Nanobody variants against 3-hydroxyacyl-CoA dehydrogenase

The target is 3-hydroxyacyl-CoA dehydrogenase from Betaproteobacteria.

Target sequence: MSNFIVRKVAVLGAGVMGAQIAAHCVNAKVPVVLFDLPAKEGPKNGIVLKAIEGLKKLSPAPLGNKDDAACIEVANYDDHLELLKGCDLIIEA

Starting nanobody: EVQLVESGGGVVQPGGSLRLSCAASGFISNVIMSYWYRQAAGIERELIAAIFSDGSTAYVDSVKGRFTISRDNSENTMYLQMNSLRAEDTGLYYCATLIRVSEGDWPQKWGQGTLVTVSS

Backbone model:
Amino acid sequence: MSNFIVRKVAVLGAGVMGAQIAAHCVNAKVPVVLFDLPAKEGPKNGIVLKAIEGLKKLSPAPLGNKDDAACIEVANYDDHLELLKGCDLIIEA
Amino acid sequence: EVQLVESGGGVVQPGGSLRLSCAASGFISNVIMSYWYRQAAGIERELIAAIFSDGSTAYVDSVKGRFTISRDNSENTMYLQMNSLRAEDTGLYYCATLIRVSEGDWPQKWGQGTLVTVSS
């Protein structure tokens, strides 16, 4: 099976698993973008933003540094699909 | 030159248990995360469980409470304990590992897969 170098990860789905995967990518300094559906109300990336805020409440804390939450790039399927062009690994969560 | 080898698949009756292993051959030191996918015939692969460098875990709902991912760093081996197996758990199970070699160098390694068949 062919292996490859990952330079940026896309995580599709901002549920508990997807958000934790994104957090651990950031801890390892792997660039990551987290996708979910656009929010029906409020900011379009609201589903992803809420998931990132939820990481701060998990035990043990997934992020090694709380300020690193800002390193998770946020996206939604309606506005940001072209970000996938820059991602070498896509993880569907 | 890390290679991953899955083992432990087989035929089991519904309600039974299997333990899958994913052994790394070669040197491995900086695992970011390891995870299991499964793929049933005719459908897309599904990420089902992950274990992170700090030992924390995450599962999809369909396996939560039945499957347990774990890791033995002294043996460079990851496990998937599968209990209460159902016919829909039948499929080819792959392990994958994302490794840090250096800044800008994060290879992902895949195994070849091990087959699990749940049938009466």

All structures and binding effects described here are predicted by computation, and none has been measured.

The first variant changes tryptophan 106 to histidine in the nanobody's CDR3. The tryptophan makes a backbone-to-backbone hydrogen bond with target Val6 and lies against Arg7, Lys29, Val30 and Pro31. The variant is a far better predicted binder and becomes the working design. His106 keeps the backbone bond, adds a side-chain hydrogen bond to the Val6 backbone and touches Val6 and Val30, while binder Pro107 gains contact with target Ile5. A smaller residue probably lets the loop settle closer to this stretch.

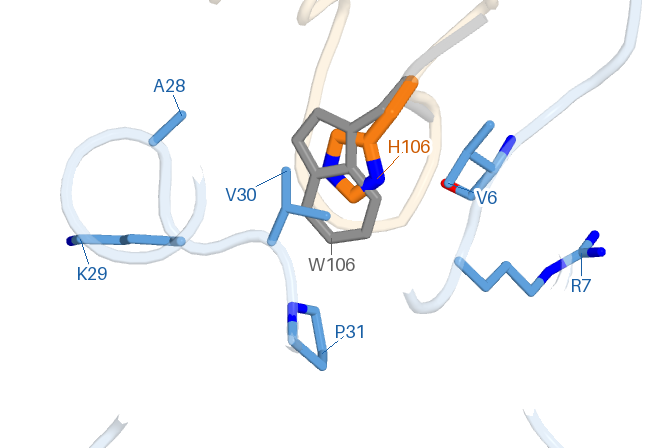
Tryptophan 106 (gray) to histidine (orange), with target Val6, Arg7, Ala28, Lys29, Val30 and Pro31 in blue. Throughout, dashed lines are the polar contacts of just the one model drawn; the text follows the consensus of the predictions, so the two can differ.

Next come tyrosine 35 to tryptophan in CDR1 and tyrosine 59 to arginine in CDR2. Tyr35 rests on target Ile91, and Tyr59 only grazes target Met17. The pair is predicted to destabilize the complex. Trp35 reaches target Leu89 as well as Ile91, Arg59 stays marginal, and binder Met33 picks up target Cys25, so the contacts do not explain the loss.

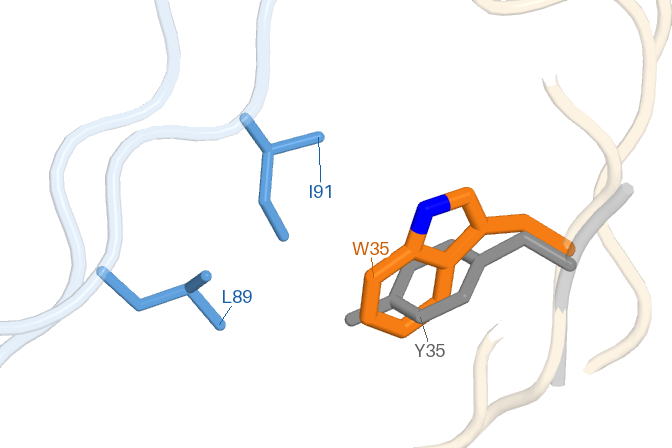
Tyrosine 35 to tryptophan, with target Leu89 and Ile91.

Another variant combines tyrosine 35 to leucine with serine 56 to tyrosine in CDR2. The old residues contact target Ile91 and Pro60, respectively. This is a much poorer predicted binder, with no reliable placement on the target. Leucine may fall short of Ile91, or the new tyrosine may crowd Pro60.

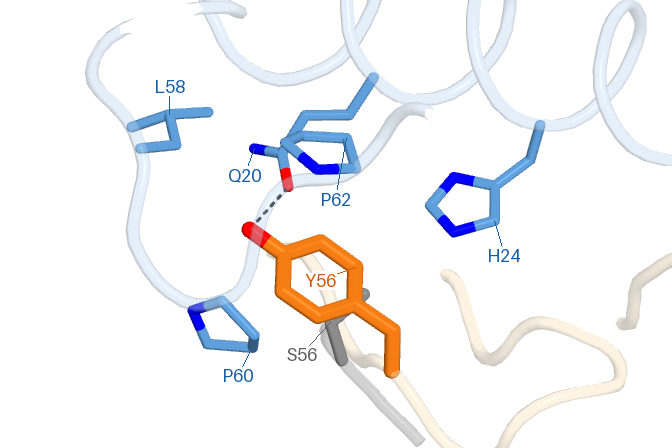
Serine 56 to tyrosine, with target Gln20, His24, Leu58, Pro60 and Pro62.

Aspartate 105 to tyrosine alters a CDR3 residue that just brushes target Ile5. The result is a poorer predicted binder. The ring makes no better contact, and binder His106 loses its side-chain hydrogen bond to target Val6, which suggests a disturbance of the neighboring loop.

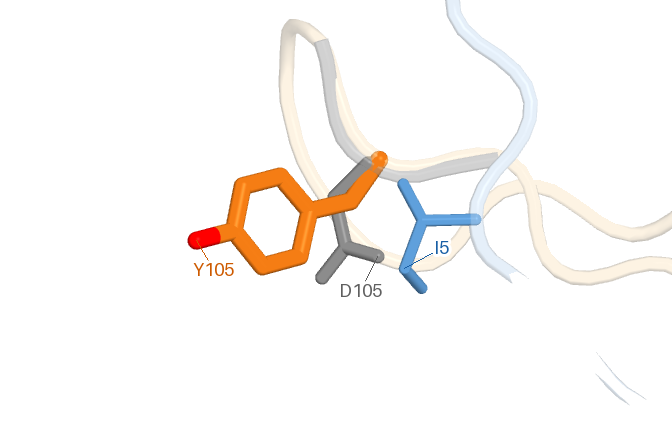
Aspartate 105 to tyrosine, with target Ile5.

In CDR2, alanine 50 to aspartate is paired with phenylalanine 52 to tyrosine. Ala50 sits at the fringe of target Met17, while Phe52 lies against Gln20, Ile21 and His24 on a target helix. The edits are predicted to destabilize the complex greatly, and no dependable bound arrangement emerges. Both add polar groups near nonpolar side chains, where shedding water could be costly.

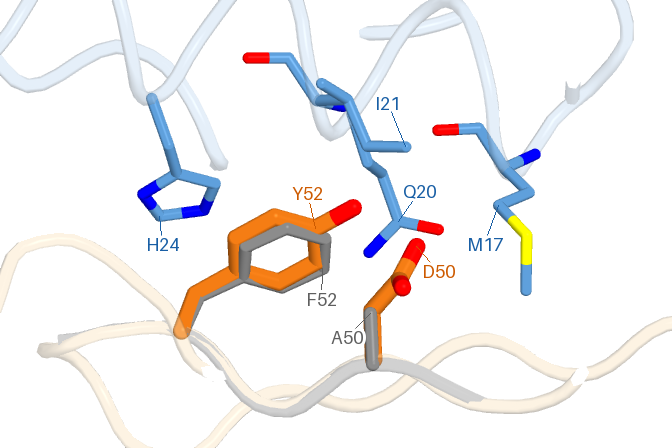
Alanine 50 to aspartate and phenylalanine 52 to tyrosine, overlaid on the earlier design's pose, with target Met17, Gln20, Ile21 and His24.

Tyrosine 35 to valine comes with aspartate 54 to serine in CDR2. Tyr35 touches target Ile91, and Asp54 skims target His24, Pro60 and Ala61. The variant is a far poorer predicted binder whose position on the target is uncertain. As with leucine, losing the ring at 35 may leave a gap, though removing the aspartate could matter just as much.

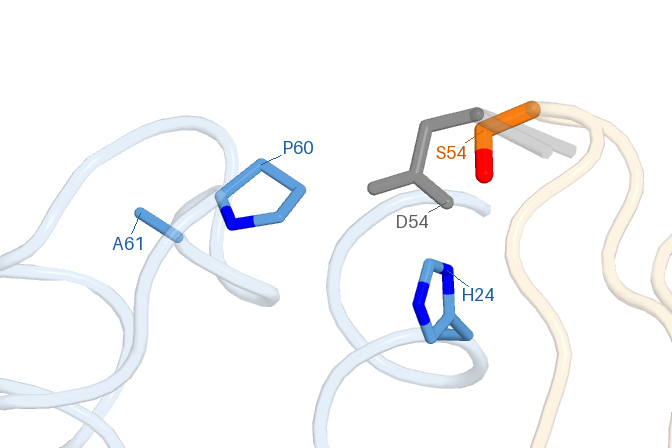
Aspartate 54 to serine, with target His24, Pro60 and Ala61.

The next pair is methionine 33 to isoleucine in CDR1 and glutamine 108 to leucine in CDR3. Met33 contacts target Ile21 and His24; Gln108 pairs its backbone with target Phe4 and leans on Phe4 and Leu89. Together the edits give a poorer predicted binder. Leu108 preserves the glutamine's contacts and binder Trp110 gains contact with target Ser2, Asn3 and Phe4, but Ile33 no longer reaches His24. That shorter reach may be the cost, although the edits cannot be separated.

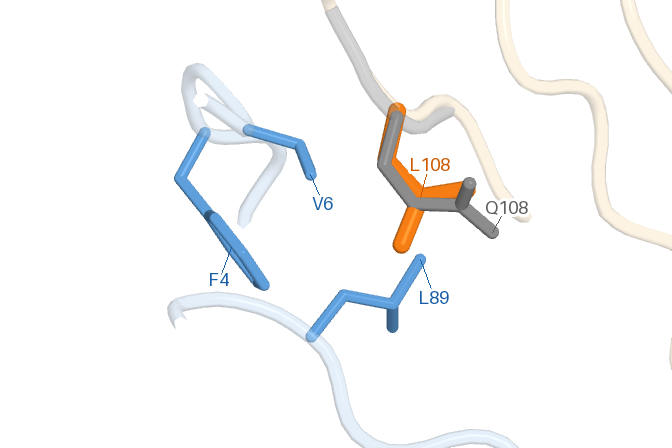
Glutamine 108 to leucine, with target Phe4, Val6 and Leu89.

Aspartate 54 to lysine is tried with leucine 98 to phenylalanine in CDR3. Asp54 borders target His24, Pro60 and Ala61, and Leu98 sits against target Val6. A large destabilization of the complex is predicted, leaving no trustworthy structure to inspect. The ring may be too bulky for the space beside Val6, or the charge reversal may be unfavorable.

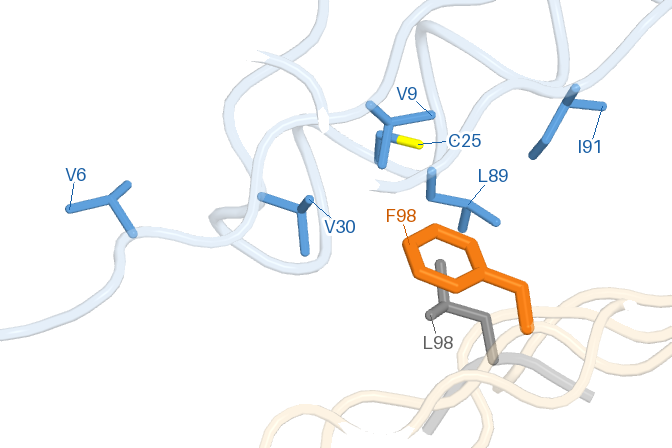
Leucine 98 to phenylalanine, with target Val6, Val9, Cys25, Val30, Leu89 and Ile91.

Isoleucine 28 to leucine in CDR1 and isoleucine 99 to glutamate in CDR3 change residues with no consistent target contact. This variant is a better predicted binder, and both edits join His106 in the working design. Neither new residue engages the target steadily, but binder Glu1 and the backbone of Val2 now hydrogen-bond to target Asn3. The benefit is probably indirect, perhaps a repositioning of the nanobody's amino terminus, and cannot be assigned to either edit.

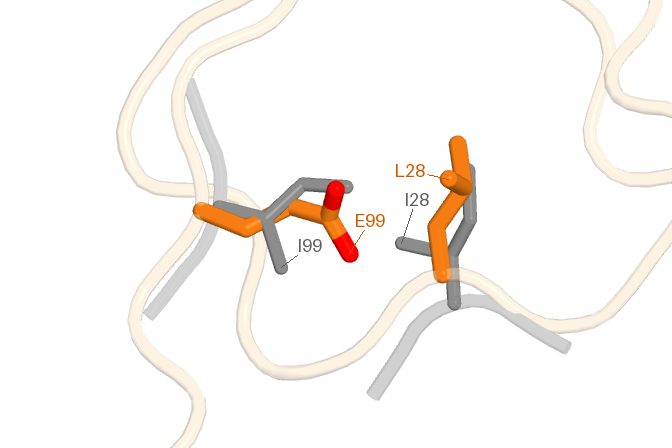
Isoleucine 28 to leucine and isoleucine 99 to glutamate, with no target residue near enough to show.

Phenylalanine 52 to glutamine removes the ring that covers target Gln20, Ile21 and His24. The edit is predicted to destabilize the complex severely, and the nanobody finds no convincing placement. A flexible, polar amide is probably a poor substitute for a flat nonpolar face against this helix.

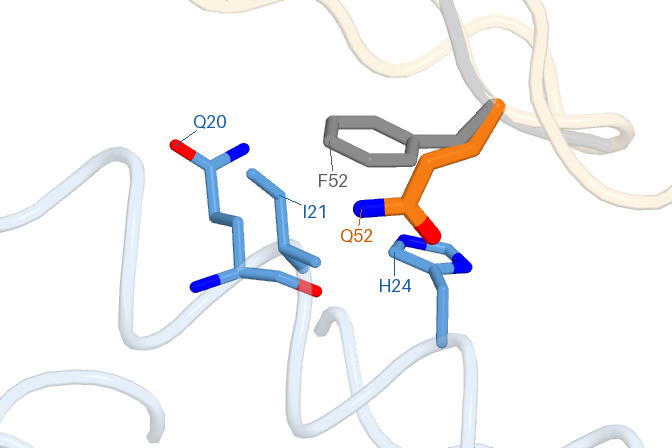
Phenylalanine 52 to glutamine, overlaid on the earlier design's pose, with target Gln20, Ile21 and His24.

Alanine 58 to methionine lengthens a CDR2 side chain that touches target Met17. It makes a much poorer predicted binder. Met58 reaches target Val16, Met17 and Gln20, but binder Phe52 loses Gln20 and binder Ser56 loses target Pro60. The added bulk seems to push its neighbors off the surface.

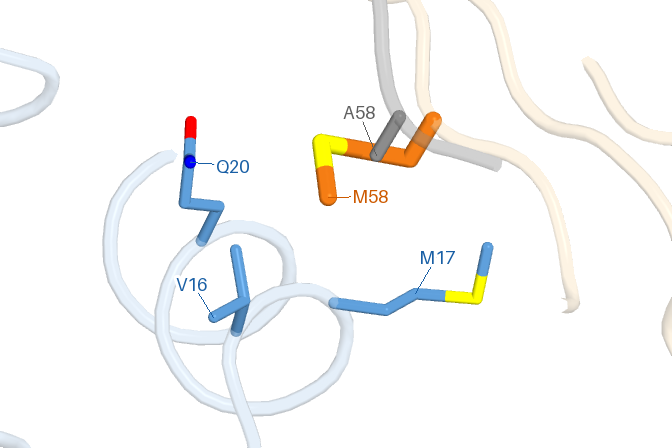
Alanine 58 to methionine, with target Val16, Met17 and Gln20.

Histidine 106 to serine shrinks a residue that, in the working design, pairs its backbone with target Val6 and touches Val6 and Val30. The edit is predicted to stabilize the complex and is carried forward. Ser106 gives up Val30 but keeps both the backbone bond and the contact with Val6. The progression from tryptophan through histidine to serine suggests that backbone pairing matters here and that a small side chain accommodates it best.

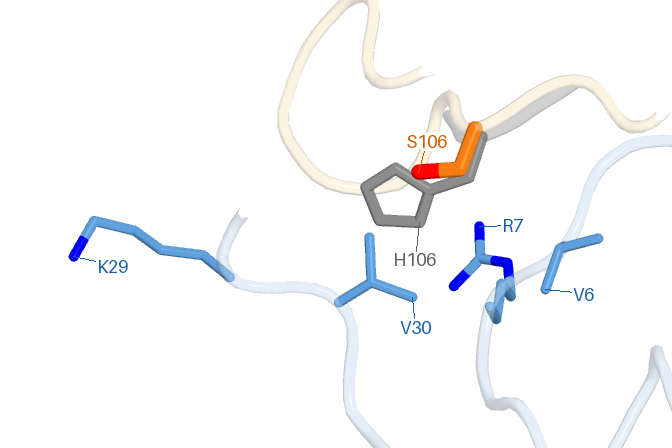
Histidine 106 to serine, with target Val6, Arg7, Lys29 and Val30.

Aspartate 54 to isoleucine, on its own, replaces the carboxylate at the edge of target His24, Pro60 and Ala61. The variant is a far poorer predicted binder, even though Ile54 now rests on His24. The contacts do not account for this. Aspartate may support the CDR2 turn or supply a useful charge, which would also fit the serine and lysine variants.

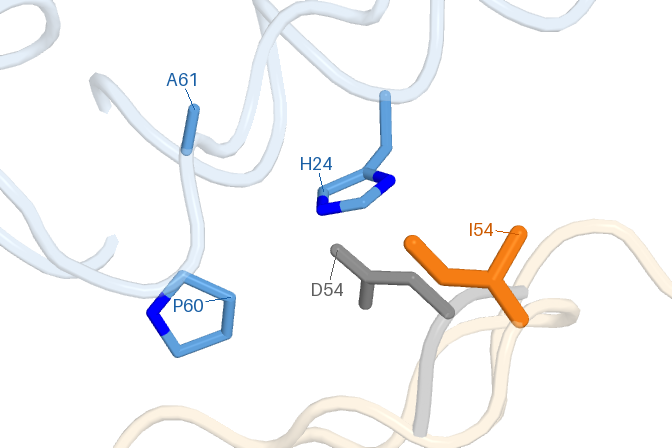
Aspartate 54 to isoleucine, with target His24, Pro60 and Ala61.

Phenylalanine 52 to tyrosine now appears alone, adding a hydroxyl to the ring against target Gln20, Ile21 and His24. This is predicted to destabilize the complex sharply, with no well-defined binding mode. Taken with the glutamine result, it suggests a snug site that tolerates polar groups badly.

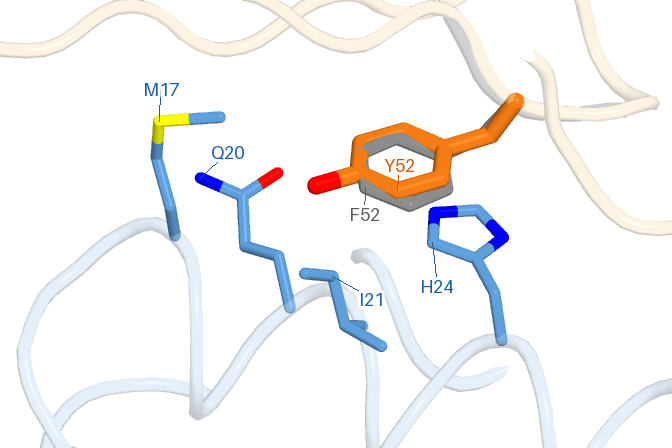
Phenylalanine 52 to tyrosine, with target Met17, Gln20, Ile21 and His24.

Glutamine 108 to tryptophan enlarges the residue that bonds to the backbone of target Phe4 and contacts Phe4 and Leu89. A much poorer predicted binder results, and it cannot be placed with confidence. Leucine retained those contacts, so the indole is plausibly too large for the space.

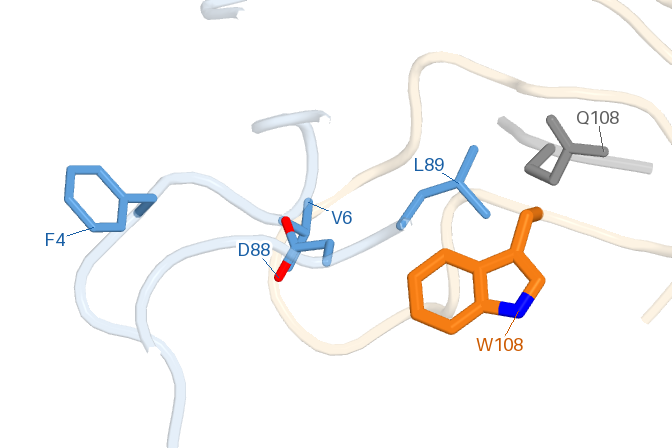
Glutamine 108 to tryptophan, with target Phe4, Val6, Asp88 and Leu89.

Alanine 58 to isoleucine puts a branched side chain where a methyl group meets target Met17. The complex is predicted to be strongly destabilized. Ile58 contacts target Met17, Gln20 and Ile21, while binder Ser56 again loses target Pro60. As with methionine, extra bulk probably keeps CDR2 from seating.

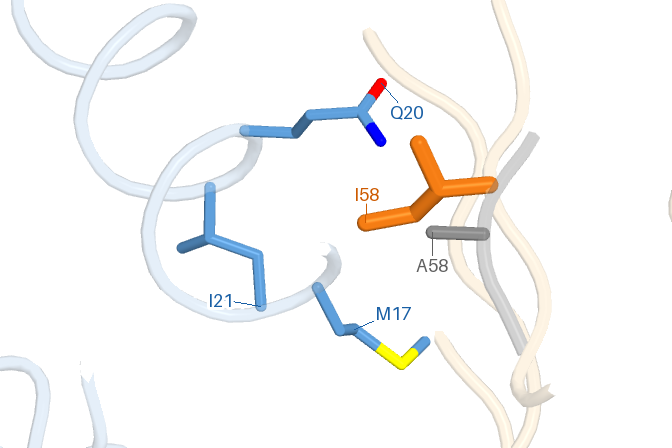
Alanine 58 to isoleucine, with target Met17, Gln20 and Ile21.

The best design overall carries isoleucine 28 to leucine, isoleucine 99 to glutamate and tryptophan 106 to serine. It is a far better predicted binder than the start, with a confidently modelled interface.

Final sequence: EVQLVESGGGVVQPGGSLRLSCAASGFLSNVIMSYWYRQAAGIERELIAAIFSDGSTAYVDSVKGRFTISRDNSENTMYLQMNSLRAEDTGLYYCATLERVSEGDSPQKWGQGTLVTVSS

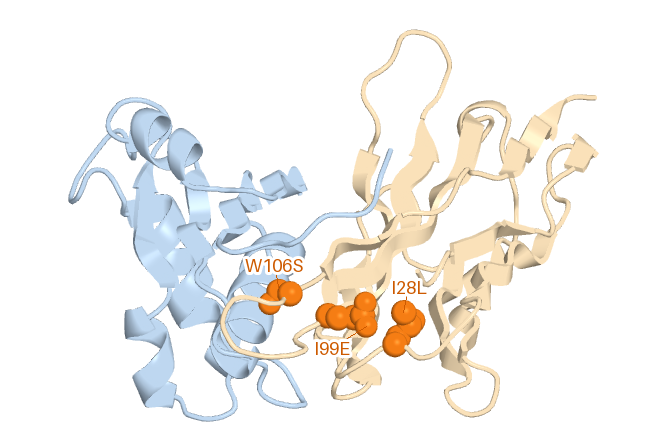
The final complex, with the target in pale blue, the nanobody in pale orange and the side chains that differ from the start as orange spheres.

The predictions favor a binder whose CDR3 runs along the target's amino-terminal segment, with backbone hydrogen bonds from binder positions 106, 108 and 110 to target Val6, Phe4 and Asn3, respectively. They prefer a small residue at 106 and glutamine over tryptophan at 108. Binder Leu98 supplies nonpolar contact with target Val6 and Leu89, and binder Arg100 bonds to the backbone of target Ala28 and Lys29. Away from direct contact, binder Leu28 and Glu99 are favored as a pair.

Against the target helix, the predictions favor phenylalanine at binder position 52, a small alanine at 58 and aspartate at 54, despite its scant contact, while framework Leu47 and Val60 help cover target Met17. Keeping binder Met33 and Tyr35 looks prudent, though both were changed only alongside other edits. The things to avoid are polar groups at 52, loss of the aspartate at 54, and bulk at 58, 105, 106 or 108. A side chain that touches more of this target can still give a poorer predicted binder, particularly when its neighbors lose their own contacts.